# A two-helix minibinder against a Mesorhizobium DUF4304 protein

The starting design was a 79-residue minibinder with an acidic N-terminal tail and two helices: DDDDDDDDDDEDFDDFLIKSLAKLKQKAPEFFDLLAEELSKKGSSSVSAALIKAFRKQGRLIRKKLDKQIELLKKKKKQ

Its target was a DUF4304 domain-containing protein from an unclassified Mesorhizobium: MAENEHGRIIASQAKIVLKPAGFRRKGQSRIWIADRGFWLSVVEFQPSSWSKGTYLNVAVHWLWGSLPETITFDRFERIGQFVPFESPAQFLPAVDQMAKKVVEIDQVHRSMFPSVQATAKILVNEIAAGRLRRVGGLPRRGGGRFGW

Folding the sequences together gives this model.
């Protein structure tokens, strides 16, 4: 019972904050998604194998890309640093704040990608400026590991 | 007394994806044509004519690809 406490706090606080914003939990996972028409807003409360707590990952998934069995994180960002679970009193407001930050980021993405036309202009500008991001459904140039 | 009730029973993930892909299918061919058009306007030295051609090819194929993905999700759901 106590071993699952921080997971229950994550699930309950995410539900309270994200569900009103249109997110749904993907099964029993730590992933929440919202339908934004031609893209999905994606949130992951990523666990650590070393300690109790969570990272916060947000992403955009372009629905015109491949959707065989997994959601791809086409515009990925990790928000802040790992938040350790030390106590319910510490962790509950921290998760609440993380979830509210997701709503803010989602609102920014919704304003950036309000239509297919507006999105096309943004993505083309990023490609032209050499800021390579996954656009979905296009082959990548031959590149190996991207960690230097 | 445990909180084992979950809101994912309202709509499962595969149904959610099927609905989302169906909406996209109506707009997706235009999206890749718009990408190609905007890229052509830039006259970009950082992007090749091959990329413009790839966007237009994807625009022609995307409806069939989405139909296939929707069909696969429907088959998975019914098994």
């Amino acid at each position: 019972m106590a071993e699952n406490e921080h997971g229950r706090i994550i699930a309950s606080q995410a539900k309270i904050v994200l569900k009103p914003a249109g997110f749904r939990r993907k099964g029993q996972s730590r992933i929440w998604i919202a339908d934004r028409g031609f893209w999905l807003s994606v949130v992951e409360f990523q666990p650590s194998s070393w300690s109790k707590g969570t990272y916060l990952n947000v992403a955009v998934h372009w629905l015109w890309g491949s959707l065989p069995e997994t959601i791809t994180f086409d515009r990925f960002e990790r928000i802040g640093q790992f938040v350790p679970f030390e106590s319910p009193a510490q962790f509950l407001p921290a998760v609440d704040q993380m979830a509210k930050k997701v709503v803010e980021i989602d609102q920014v993405h919704r304003s950036m990608f309000p239509s297919v036309q507006a999105t096309a202009k943004i993505l083309v500008n990023e490609i032209a400026a050499g800021r390579l991001r996954r656009v979905g459904g296009l082959p990548r140039r031959g590149g190996g590991r991207f960690g230097w | 007394d445990d909180d084992d009730d979950d809101d994912d029973d309202d709509e499962d993930f595969d149904d959610f994806l099927i609905k989302s892909l169906a909406k996209l299918k109506q707009k997706a061919p235009e999206f890749f044509d718009l990408l190609a058009e905007e890229l052509s306007k830039k006259g970009s030295s950082s992007v090749s004519a091959a990329l413009i051609k790839a966007f237009r090819k994807q625009g022609r194929l995307i409806r069939k690809k989405l139909d296939k993905q929707i069909e696969l999700l429907k088959k998975k759901k019914k098994q």

The binder's first helix made most of the contacts, running from the target's strand residues I33 and D35, past L63 and W64, to the target helix bearing V116, A120 and V124. The second helix reached target W64, L67, I127 and L138. All structures and binding outcomes here were computed, not measured. Residues belong to the binder unless marked as the target's.

## The second helix beside target L67 and P68

The first variant, Q69N, shortened a glutamine that rested against target L67. It was a predicted gain for binding and became the current lead. N69 kept that contact and added a hydrogen bond to the backbone of target L67, suggesting that the shorter amide suited the distance to this loop.

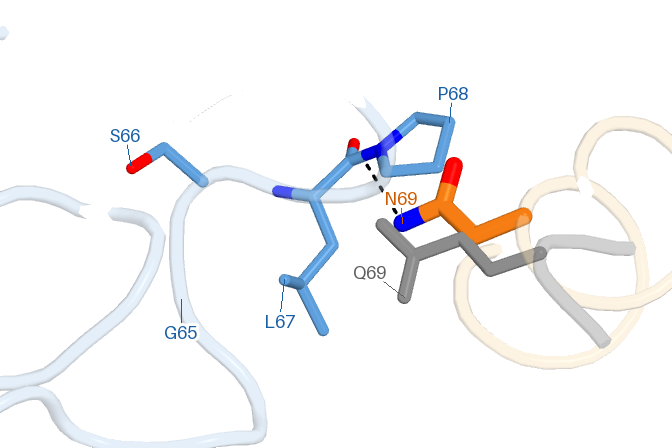
Q69N beside target S66, L67 and P68, with the old side chain gray, the new one orange and target residues blue. Throughout, dashed lines are the polar contacts of just the one model drawn; some don't hold up in repeat predictions, and the text doesn't count them.

S48A/N69Q changed a serine with no lasting target contact and restored glutamine in place of the asparagine bonded to target L67. The model expected diminished binding. A48 made no lasting contact either, while Q69 shifted its hydrogen bond and packing to target P68. The reversal was the likelier cause, given the first variant.

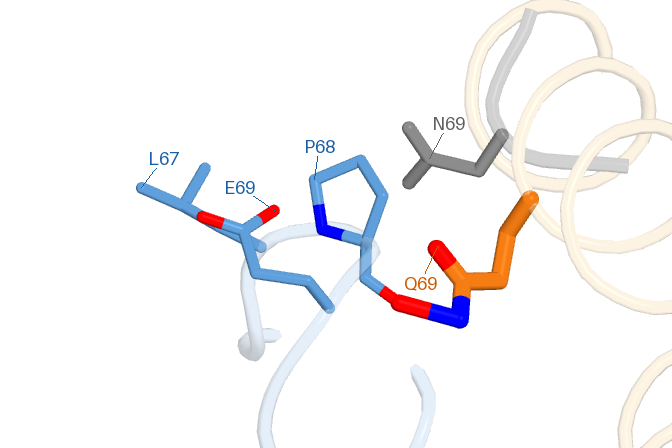
N69Q with target L67, P68 and E69.

D10E/N69K lengthened a tail residue that had no stable partner and again replaced the asparagine at target L67. Engineered into the current lead, the pair loosened predicted binding. E10 found no stable partner, and K69 touched target S66 and P68, bonding to the backbone of the former. A longer side chain may have fitted this loop less well.

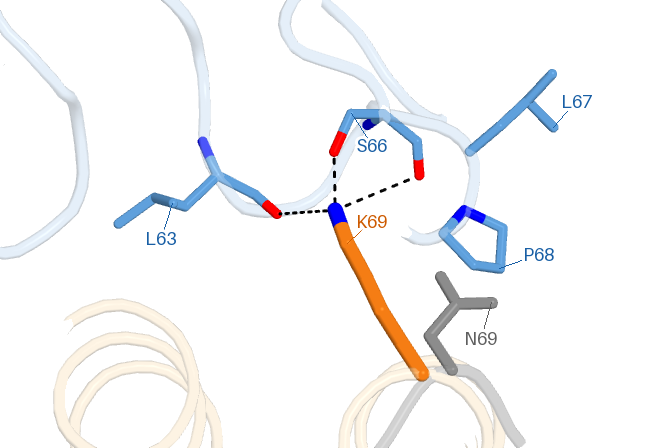
N69K with target L63, S66, L67 and P68.

## Around target W64 and V124

A28V/I62Y enlarged an alanine lying against target W64 and an isoleucine that only grazed it. As a result, much predicted affinity was lost. The model could not place the binder reliably, so no new contacts could be read. Crowding around the tryptophan was plausible, though either substitution could have been responsible.

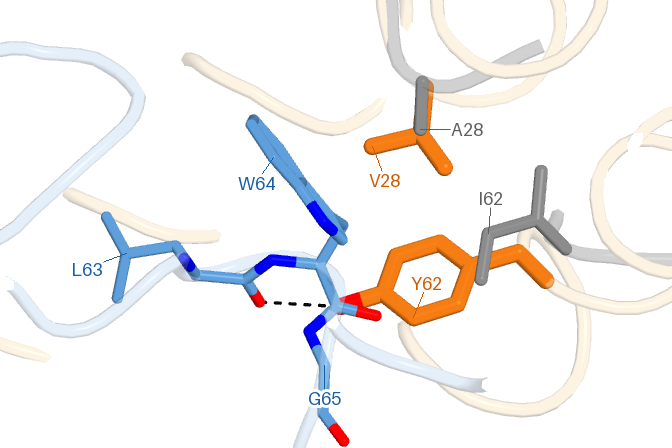
A28V/I62Y with target L63, W64 and G65.

K42R/L73V altered a lysine that touched target V124 and A128 and hydrogen-bonded to target N125, along with a leucine on target P68. This was a large predicted loss for binding. Yet R42 kept the hydrogen bond, though not the touch on target A128, and V73 still met the proline. The contacts did not explain so large a drop.

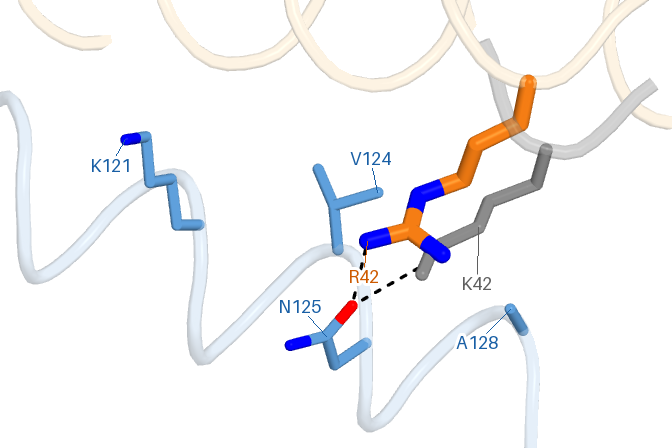
K42R with target K121, V124, N125 and A128.

E38F/F55Q replaced a glutamate lying on target K121 and V124, and a phenylalanine nestled against target V135, L138 and W148. The model expected greatly diminished binding and gave no trustworthy arrangement of the complex. Removing a ring from a hydrophobic patch may have been costly, but so may adding one beside the target's lysine.

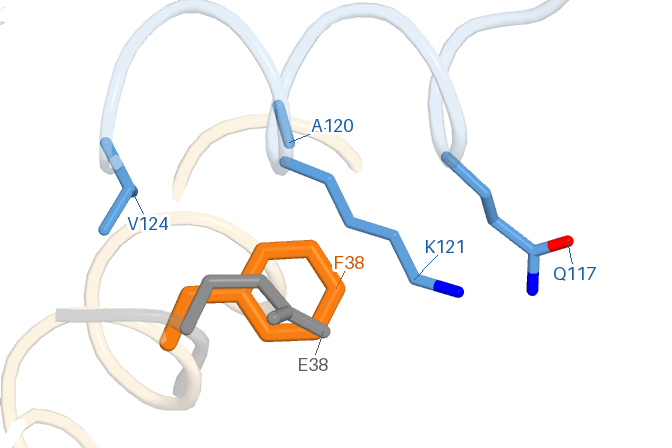
E38F with target Q117, A120, K121 and V124.

## The acidic tail and the start of the first helix

D12A removed a charge from a tail position with no persistent target contact. It loosened predicted binding. A12 was equally unengaged, so local contacts offered no explanation. Elsewhere, A28 left target W64 and S20 bonded to target D35, but those shifts recurred across unrelated variants and were weak evidence of cause.

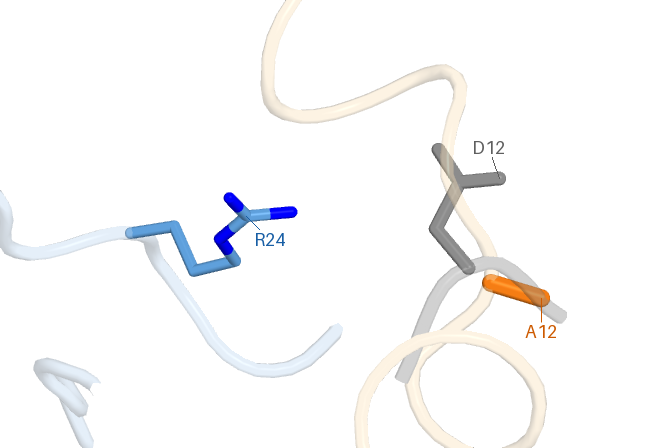
D12A near target R24.

F13M/N69R exchanged a ring touching target K26, I33 and I71, together with the asparagine bonded to target L67. Predicted affinity fell sharply. M13 no longer reached target I71, while R69 hydrogen-bonded to the target backbone at L67, P68 and T70. Extra hydrogen bonds did not guarantee a better design.

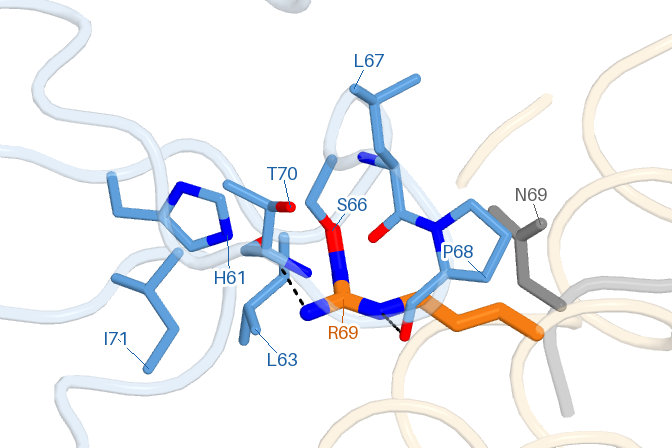
N69R with the target segment that includes S66, L67, P68 and T70.

F13M was then tried alone, replacing the same ring on target K26, I33 and I71. It was a predicted loss for binding, though smaller than the pair's. Methionine again missed target I71, suggesting that the broad ring filled this site better. The comparison also implied that N69R had carried its own cost.

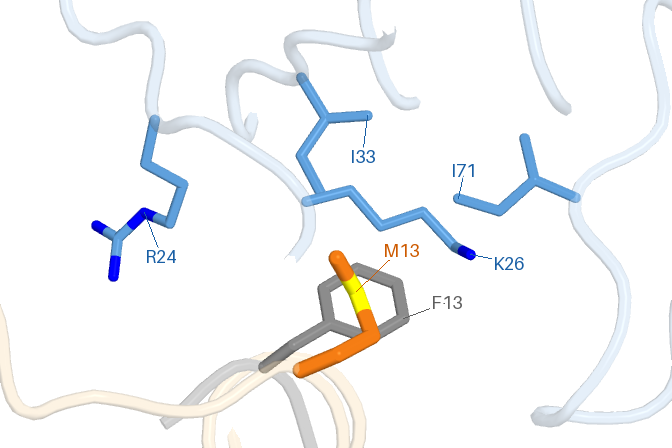
F13M with target R24, K26, I33 and I71.

## The target's C-terminal loop

Q58D put a short acid in place of a glutamine lying against target L138 and W148. Given this substitution, the model expected much weaker binding, and the binder's placement became uncertain. A carboxylate is costly to strip of water, and these nonpolar neighbours probably offered little in return.

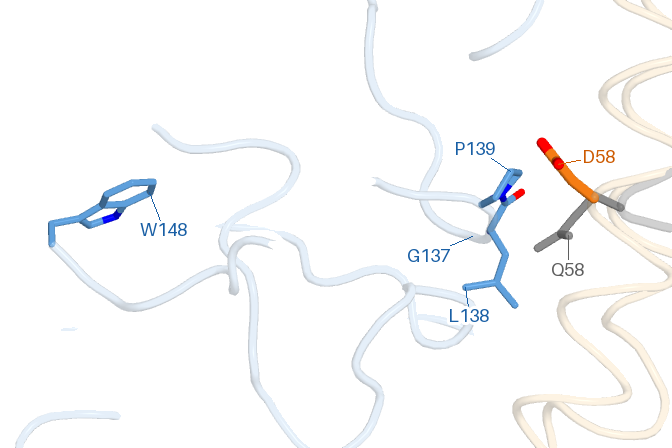
Q58D with target G137, L138, P139 and W148.

D6Q/K65N changed a tail aspartate with no regular partner and a lysine hydrogen-bonded to the backbone of target G137. The pair greatly loosened predicted binding and left no dependable model of the complex. Asparagine may have been too short to reach that backbone, although the tail substitution could not be excluded as a cause.

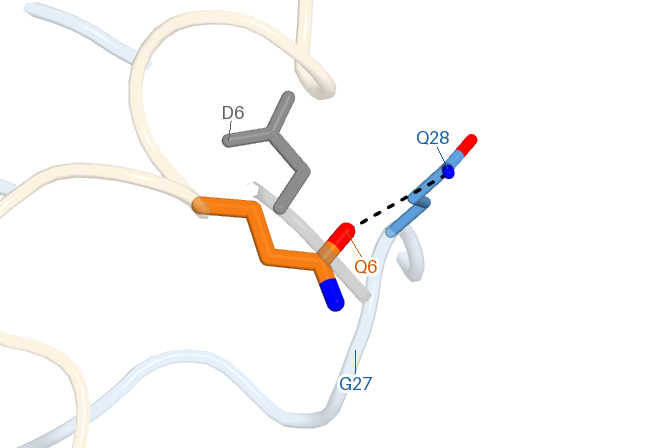
D6Q near target G27 and Q28.

## Along the faces of both helices

L24F/Q58M replaced a leucine on target F38 and L63 and the glutamine on target L138 and W148. Predicted affinity was gained, and this variant, still carrying N69, became the current lead. F24 kept the leucine's partners and also reached target W64, while M58 lay against target P139 and W148. Both plausibly improved nonpolar packing, but neither was tested alone.

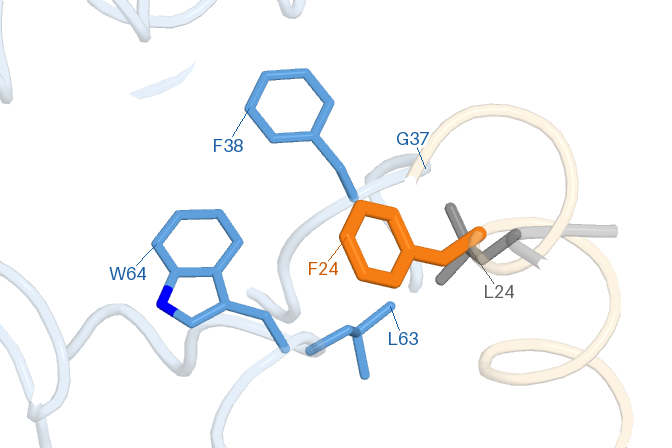
L24F with target G37, F38, L63 and W64.

E38N/A54K changed the glutamate on target K121 and V124 and an alanine on target P139. It was a predicted gain for binding, and both substitutions were carried into the current lead. N38 and K54 kept the same partners as their predecessors, so the contacts explained little. The pair made the binder less negative, which may have mattered.

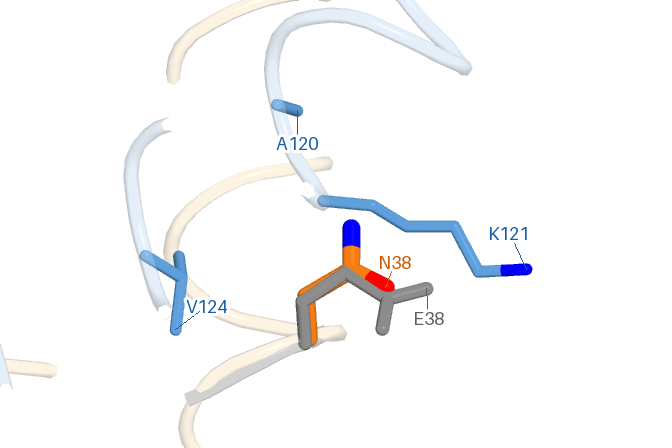
E38N with target A120, K121 and V124.

F24H/L51D put polar residues in place of the ring on target F38, L63 and W64 and a leucine on target P139 and R140. The model expected diminished binding. The binder shifted, H24 touched only target G37, and D51 held no lasting contact despite its charge and the target arginine its predecessor had touched. Lost hydrophobic packing at either site could have accounted for this.

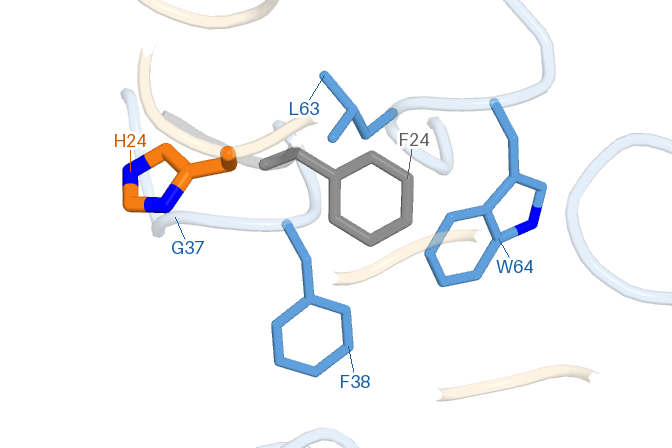
F24H with target G37, F38, L63 and W64.

F13L/F24R replaced the ring on target K26, I33 and I71 and the ring on target F38, L63 and W64. Together they loosened predicted binding greatly. L13 retained only target K26, while R24 touched target G37, F38 and L63 but missed W64. Both sites probably lost nonpolar cover, and arginine also brought a charge into a hydrophobic patch.

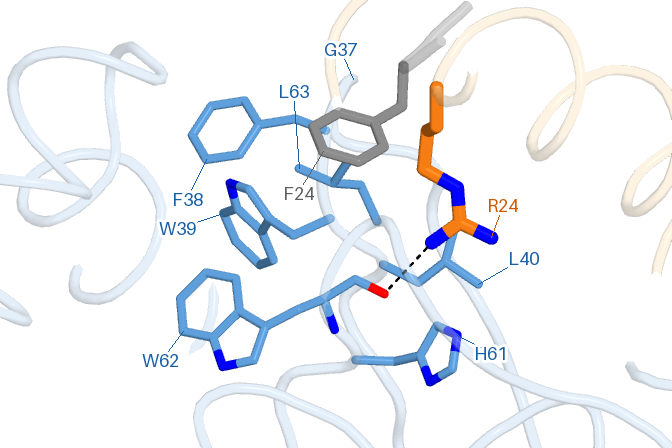
F24R with target G37, F38, L63 and their neighbours.

D10E/L72A lengthened an aspartate that brushed target R24 and trimmed a leucine on target P68. Predicted affinity was essentially neither gained nor lost, and the current lead stood. E10 glanced off target G27 and A72 still met the proline, suggesting that the leucine's bulk mattered little at this edge.

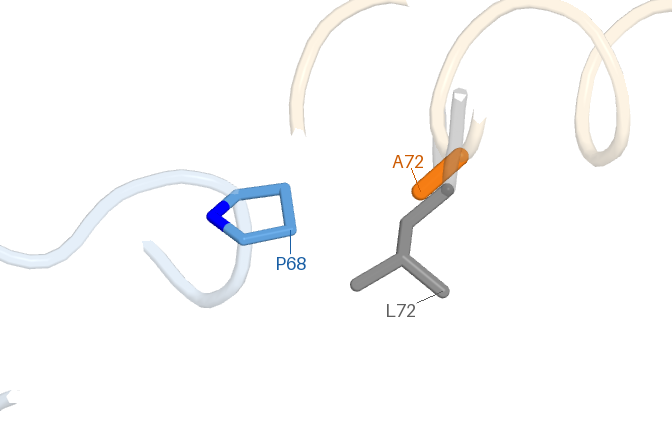
L72A with target P68.

## The complete interface

The best design carried L24F/E38N/A54K/Q58M/Q69N. It was predicted to bind far better than the starting design, with a confidently modelled interface: DDDDDDDDDDEDFDDFLIKSLAKFKQKAPEFFDLLAENLSKKGSSSVSAALIKKFRKMGRLIRKKLDKNIELLKKKKKQ

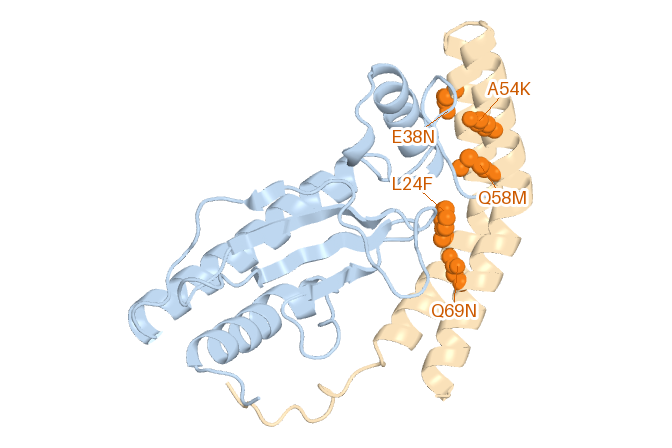
The final complex, with the target pale blue, the binder pale orange and side chains that differ from the start shown as orange spheres.

## What this target wants

The predictions favored a broad hydrophobic face on the first helix. Phenylalanine suited position 13, against target I33 and I71, and position 24, against target F38, L63 and W64. F16, F31, F32 and L35 extended that face, although they were never varied. Polar contacts bordered it, with S20 and K23 meeting target D35 and K42 meeting target N125.

On the second helix, the predictions favored nonpolar L51, F55 and M58 around target P139 and W148, and a short amide at position 69 beside the target's S66 to P68 loop. N38 and K54 were favored as a pair, while position 72 tolerated alanine.

The clearest things to avoid were an acid at 58, methionine at 13, alanine at 12 and longer side chains at 69. Paired substitutions also warned, less directly, against polar residues at 24, 51 or 55, added bulk at 28 or 62 beside target W64, a ring at 38, shortening K65, and combining K42R with L73V.